Q: The target is the uncharacterized protein MT1330 from Mycobacterium tuberculosis.

Target sequence: MFTRRFAASMVGTTLTAATLGLAALGFAGTASASSTDEAFLAQLQADGITPPSAARAIKDAHAVCDALDEGHSAKAVIKAVAKATGLSAKGAKTFAVDAASAYCPQYVTSS

Starting binder sequence: NHKRKEKIRNLKLLIKVVDLILAGEDKKAKRLYRKIGEEIEDEDVEVFLIIVPFFAAERDVAGFRALREDVKASLKKVEA

The predicted pose of the binder on its target:
Amino acid sequence: MFTRRFAASMVGTTLTAATLGLAALGFAGTASASSTDEAFLAQLQADGITPPSAARAIKDAHAVCDALDEGHSAKAVIKAVAKATGLSAKGAKTFAVDAASAYCPQYVTSS
Amino acid sequence: NHKRKEKIRNLKLLIKVVDLILAGEDKKAKRLYRKIGEEIEDEDVEVFLIIVPFFAAERDVAGFRALREDVKASLKKVEA
Repeated sequence: MFTRRFAASMVGTTLTAATLGLAALGFAGTASASSTDEAFLAQLQADGITPPSAARAIKDAHAVCDALDEGHSAKAVIKAVAKATGLSAKGAKTFAVDAASAYCPQYVTSS
Repeated sequence: NHKRKEKIRNLKLLIKVVDLILAGEDKKAKRLYRKIGEEIEDEDVEVFLIIVPFFAAERDVAGFRALREDVKASLKKVEA
């Protein structure tokens, strides 16, 4: 039985099997979380921000939201992002806005 | 003055938080981290405190070492 080229391109075949197992569990948040993460990473790329890894960017985004939830000012969070990531002040502000828009939109001006 | 002395105290406590994390004393570090967070009156202290979770999530030893040096530099400026 010949598997299609798509199966060979799936070097992360174990990842696919793990994804199938998650679908069997029926977590609605799992699908939402994956979609949210992809949108966030796409927004970072559109804004010219290149993180050291997707996983690091997502963890840093959650750290932004956690700091805002703790009552820290947006200015302090942006300065912390700049120091922790090495981004410029403008880059850190953009990162923080992208993170909040994706994971804690209540801190971003919206209707 | 009072704000300067409190900043010096919190910067020294921040160094201790970093050292506890690097030593694997996560529970002690978290308790001290929260204590500093209850008394923040200085933006530099606040910024340093916010950075801690960014490096803790990845166990970023190089990040914590750099943070430690930045806090020490801030401490020297306040004491000068």

A: All structures and outcomes discussed here are computed predictions, plausible but unverified by measurement.

Q: Does F54->I + F55->Y weaken the binder's hold on the target?

A: Yes, predicted binding is far weaker. Binder F54, on helix 3, lies against target D60, A63, V64, V81 and A84, whereas the smaller isoleucine reaches only A84. Tyrosine at 55 keeps its predecessor's contact with target A84 and adds a hydrogen bond to the backbone of K83. Lost packing is the likely cost, though the substitutions are not separated. The starting design remains the reference, the best so far, on which the next candidate is built.

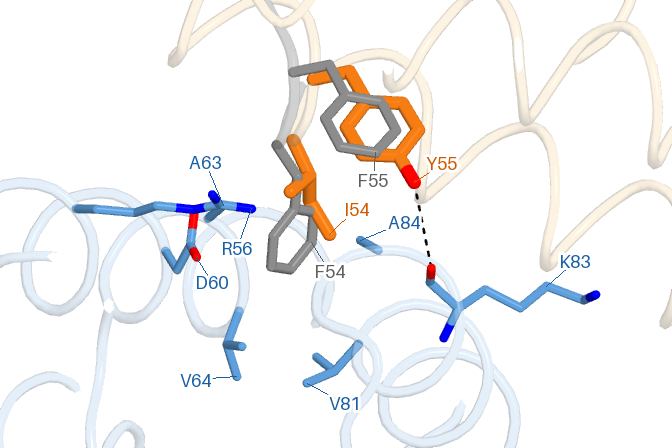
F54->I + F55->Y near target A63, V81, K83 and A84, with old side chains gray, new ones orange and target residues blue. Here and below, any dashes link polar atoms that lie close in one sampled model; a bond that most other predictions lack is treated as absent in the text.

Q: Suppose I40->A + V47->I were present. Would the design bind more poorly?

A: No, it is predicted to bind about as well as before. Binder I40, in a loop, only grazes target H72, and alanine makes no lasting contact. On helix 3, isoleucine at 47 keeps the valine's contacts with target K79, A80 and K83 but loses A76. The similar branched side chain seems an adequate replacement, and the reference stays.

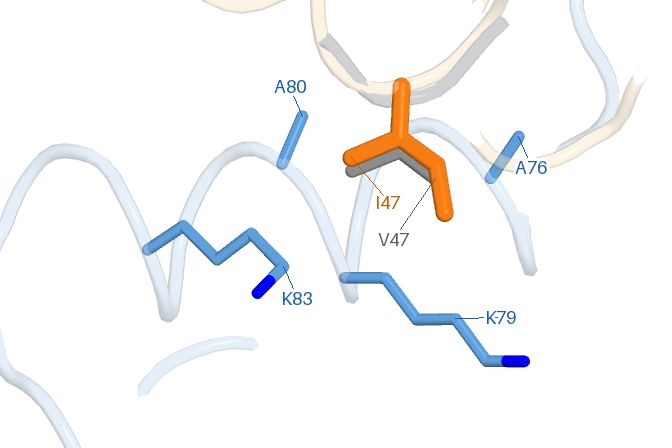
V47->I beside target A76, K79, A80 and K83.

Q: How do you evaluate the effect of E43->W + E58->F on affinity?

A: Computed affinity decreases sharply, so neither is kept. These helix 3 glutamates form salt bridges, E43 with target K79 and E58 with target K59. The aromatic rings still touch those lysines but cannot pair with their charges, and binder E46 also loses its hydrogen bond to target H72. Lost polar pairing and added bulk may both contribute.

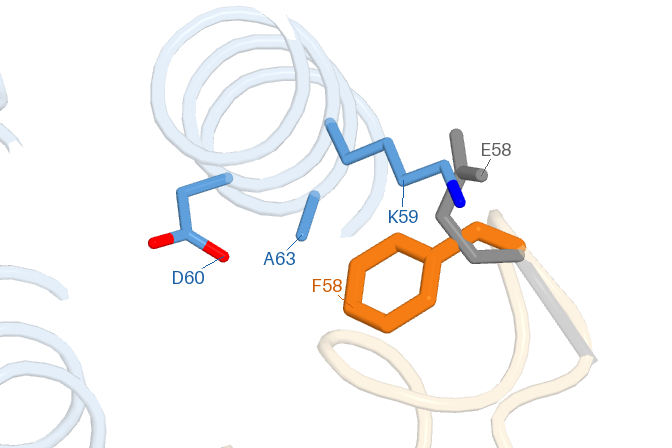
E58->F near target K59, D60 and A63, with the old binder superimposed on the new pose.

Q: What is the binding consequence of V18->I + A66->K?

A: None, as modelled. Binder positions 18, on helix 1, and 66, on helix 4, have no persistent contact with the target before or after, which probably explains the indifference. The reference is unchanged.

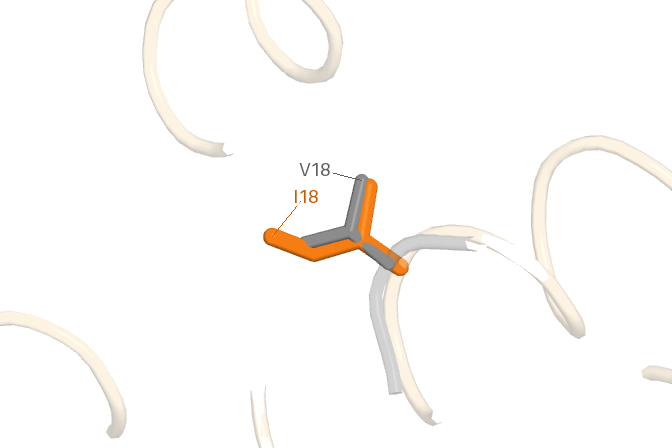
V18->I on the binder, with no target residue near enough to show.

Q: What happens to affinity when E58->L is introduced?

A: Predicted affinity holds steady, and the reference stays. Leucine rests against target R56 and K59 as the glutamate does, but without the salt bridge to K59. That bridge therefore seems dispensable, perhaps because leucine can pack against the long hydrocarbon stems of these basic residues.

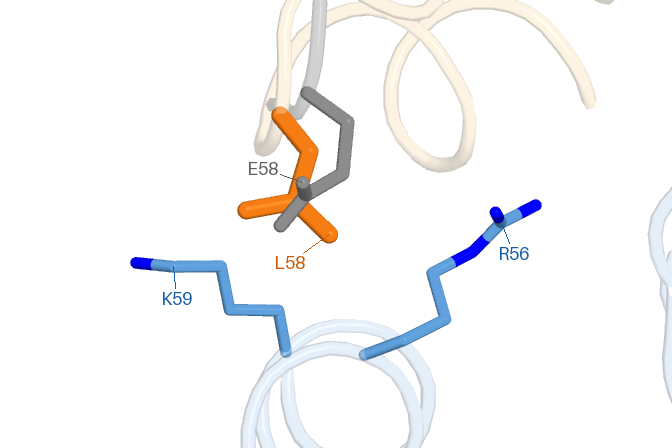
E58->L beside target R56 and K59.

Q: Does E58->N make this a weaker binder?

A: No, a stronger one in the prediction. Asparagine keeps the contacts with target R56 and K59 and trades the salt bridge for a hydrogen bond to target D60. Its neutral amide can donate to that carboxylate, which neither charged glutamate nor leucine can do, and this plausibly explains the gain. This candidate becomes the reference.

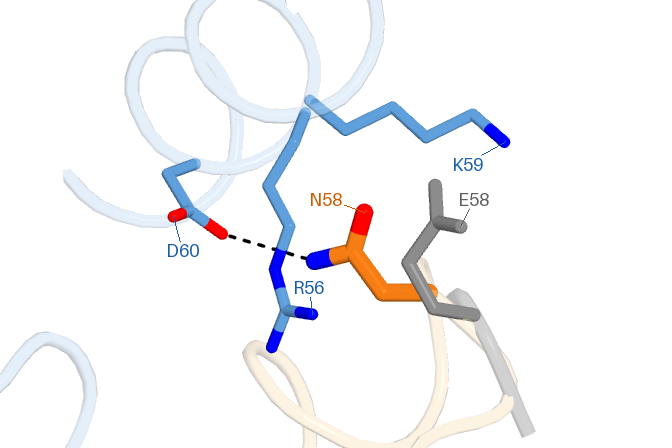
E58->N with target R56, K59 and D60.

Q: Suppose F54->I + F55->Y were present alongside N58. Would binding be poorer?

A: Yes, it is expected to be poorer. Isoleucine at 54 touches target A63 and A84 but gives up D60, V64 and V81, while tyrosine at 55 simply retains target A84. The binder shifts, and its D70 gains a salt bridge to target K83, apparently too little to offset the thinner packing. The pair is not kept.

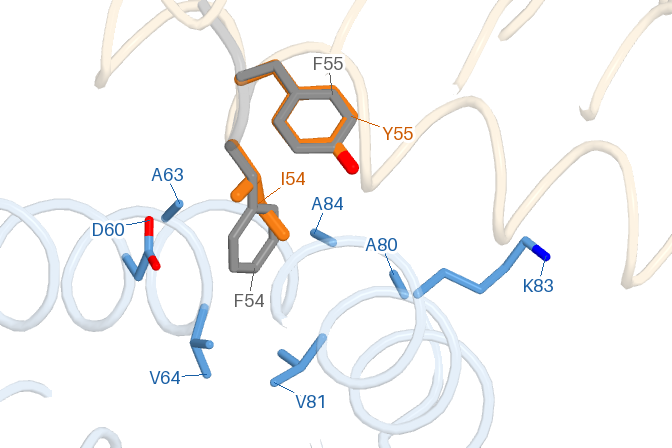
F54->I + F55->Y among target D60, A63, V64, V81 and A84.

Q: What is the effect of I51->M + F54->N on affinity?

A: Modelled affinity decreases greatly. Methionine at 51, on helix 3, keeps target A80 and K83 and adds A84. Asparagine at 54 hydrogen-bonds to target D60 and touches A63, but leaves V64, V81 and A84, and the binder moves. A small polar side chain probably covers this nonpolar patch badly, though the methionine may share the blame. The reference stands.

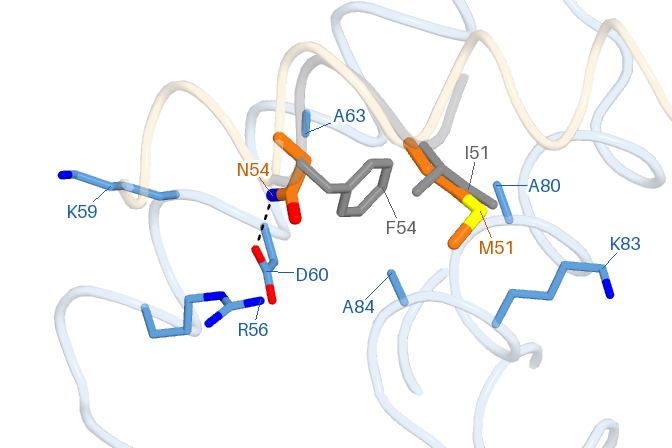
I51->M + F54->N near target D60, A63, A80, K83 and A84.

Q: Can you describe the binding consequence of E43->H + I50->Y + F55->L?

A: Decline, and the predicted drop is large. In the reference, binder E43 pairs with target K75 and K79, binder I50 nestles among target H72, A76, V77 and A80, and binder F55 meets target A84. The candidate cannot be placed reliably on the target, so there are no new contacts to interpret. Tyrosine may be too bulky at 50, but that is conjecture. None is carried forward.

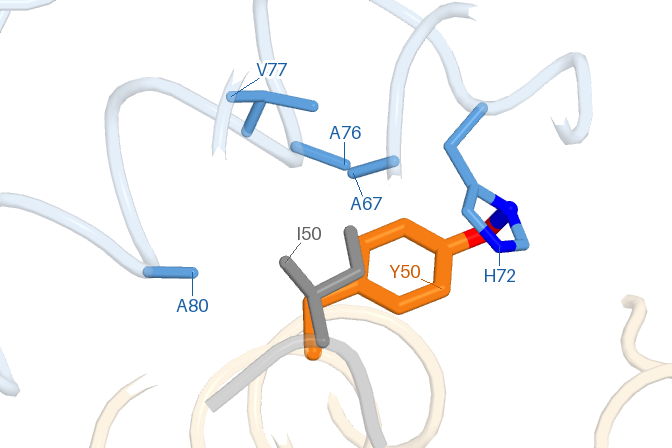
I50->Y with target A67, H72, A76, V77 and A80.

Q: What happens to affinity with I51->Q + P53->K + F54->I?

A: Predicted affinity rises. Binder P53, on helix 3, has no stable target contact, whereas lysine lies along target A63, D66 and A67 and forms a salt bridge with E70. Glutamine at 51 retains target A80 and K83, isoleucine at 54 keeps only target V81 and A84, and the binder repositions.

Lysine suits this acidic stretch, and removing proline may also favor the helix. Those gains could outweigh the lost ring at 54, although no substitution is isolated. All three join N58 in the new reference.

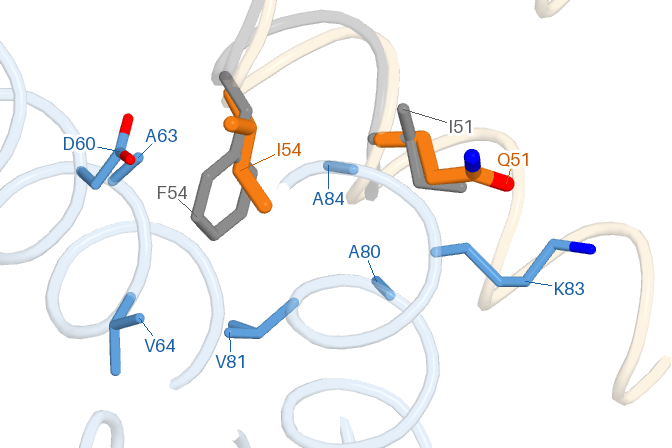
I51->Q + F54->I near target A63, A80, V81, K83 and A84.

Q: Does L14->E + E38->R weaken binding?

A: No, computed binding is slightly stronger. Binder positions 14, on helix 1, and 38, on helix 2, make no sustained target contact in either form, so the contacts do not explain this small gain. Both substitutions enter the reference.

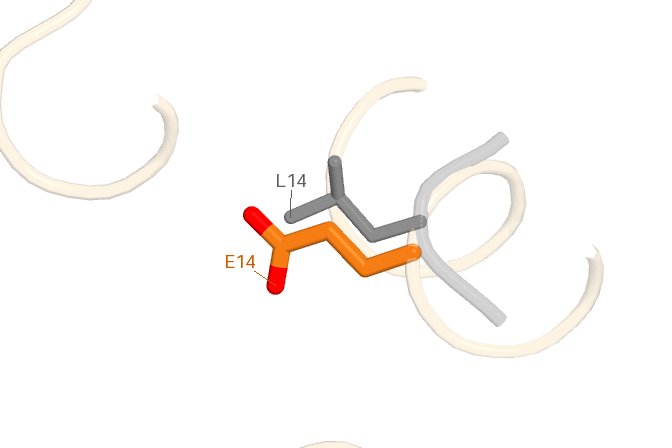
L14->E on the binder, with no target residue within drawing range.

Q: Suppose E46->Y + V47->T + F55->Y were present. Would this be a poorer binder?

A: Yes, a poorer one by prediction. Binder E46, on helix 3, hydrogen-bonds to target H72 and the S73 backbone and touches A76, while tyrosine only leans on H72. Threonine at 47 also loses target A76, and tyrosine at 55 stays on target A84. A looser fit around target H72 and A76 may be responsible, despite new polar contacts from binder E43 and D44. The reference stays.

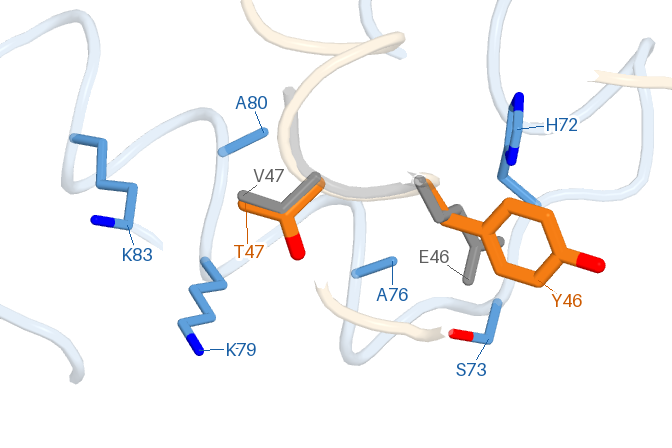
E46->Y + V47->T beside target H72, S73, A76, K79 and A80.

Q: How would you evaluate the effect of F55->H on affinity?

A: There is no discernible effect on predicted affinity. Histidine sits against target A84 just as phenylalanine does, and binder D70 gains a salt bridge to target K83. A smaller, more polar ring seems sufficient for this modest contact, but the reference keeps F55.

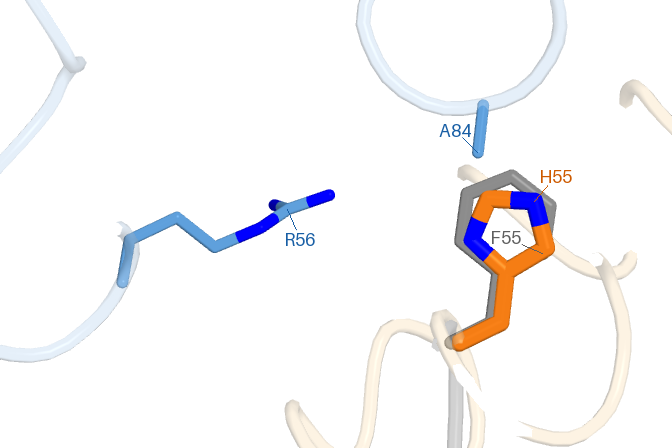
F55->H with target R56 and A84.

Q: Which word describes the binding consequence of E46->S + I50->W?

A: Decline, a steep one as computed. In the reference, binder I50 fits among target A67, H72, A76, V77 and A80, next to the hydrogen bonds of binder E46. The candidate has no trustworthy bound arrangement, so its contacts are unknown. Crowding by tryptophan is a reasonable guess, echoing the earlier candidate with tyrosine there. Neither substitution is kept.

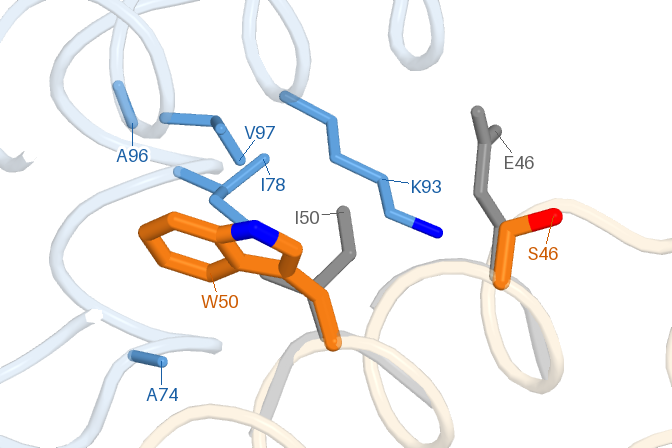
E46->S + I50->W with target A74, I78, K93, A96 and V97, the old binder overlaid on the new pose.

Q: What happens to affinity when E46->S + A57->Q is introduced?

A: Modelled affinity holds steady. Serine keeps the hydrogen bond to target H72 but loses S73 and A76. Binder A57, on helix 3, only brushes target K59, while glutamine touches target A63 and hydrogen-bonds to D66. This points toward tryptophan as the previous candidate's main problem, although glutamine could be masking a cost of serine. The reference is unchanged.

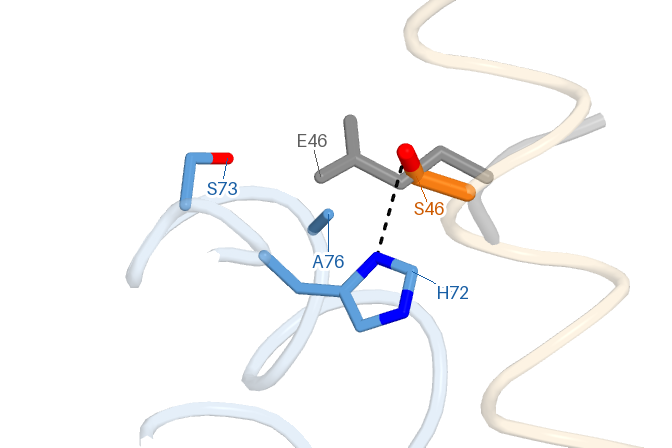
E46->S beside target H72, S73 and A76.

Q: Which design is best overall?

A: The one carrying L14->E + E38->R + I51->Q + P53->K + F54->I + E58->N. It is predicted to bind far better than the starting design, with a confidently modelled interface.

Its sequence: NHKRKEKIRNLKLEIKVVDLILAGEDKKAKRLYRKIGREIEDEDVEVFLIQVKIFAANRDVAGFRALREDVKASLKKVEA

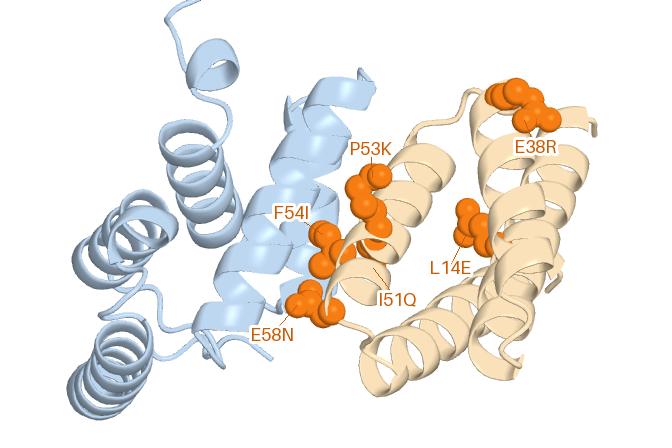
The whole complex, with the target pale blue, the binder pale orange and side chains that differ from the start as orange spheres.

Q: What does this target want from a binder?

A: The predictions favor an interface carried by binder helix 3, with a nonpolar center. Branched side chains at 47 and 50 cover the surface around target A76 and A80, a hydrophobic residue at 54 meets target V81 and A84, and either phenylalanine or histidine serves at 55. Glutamine at 51 can maintain the packing against target A80 and K83.

Around that center they favor matched polar groups: binder E43 with target K75, a hydrogen-bonding residue at 46 with target H72, binder K53 with target E70, binder N58 with target D60, and the binder's loop residue D60 with target R56. Of these, only N58 shows its benefit as a lone substitution.

They disfavor large aromatics at 50, aromatics at 43 and 58 together, tyrosine at 46 with threonine at 47, and shrinking F54, except for isoleucine accompanied by Q51 and K53. Each of those warnings comes from combined substitutions, so the blame on any one residue remains an inference.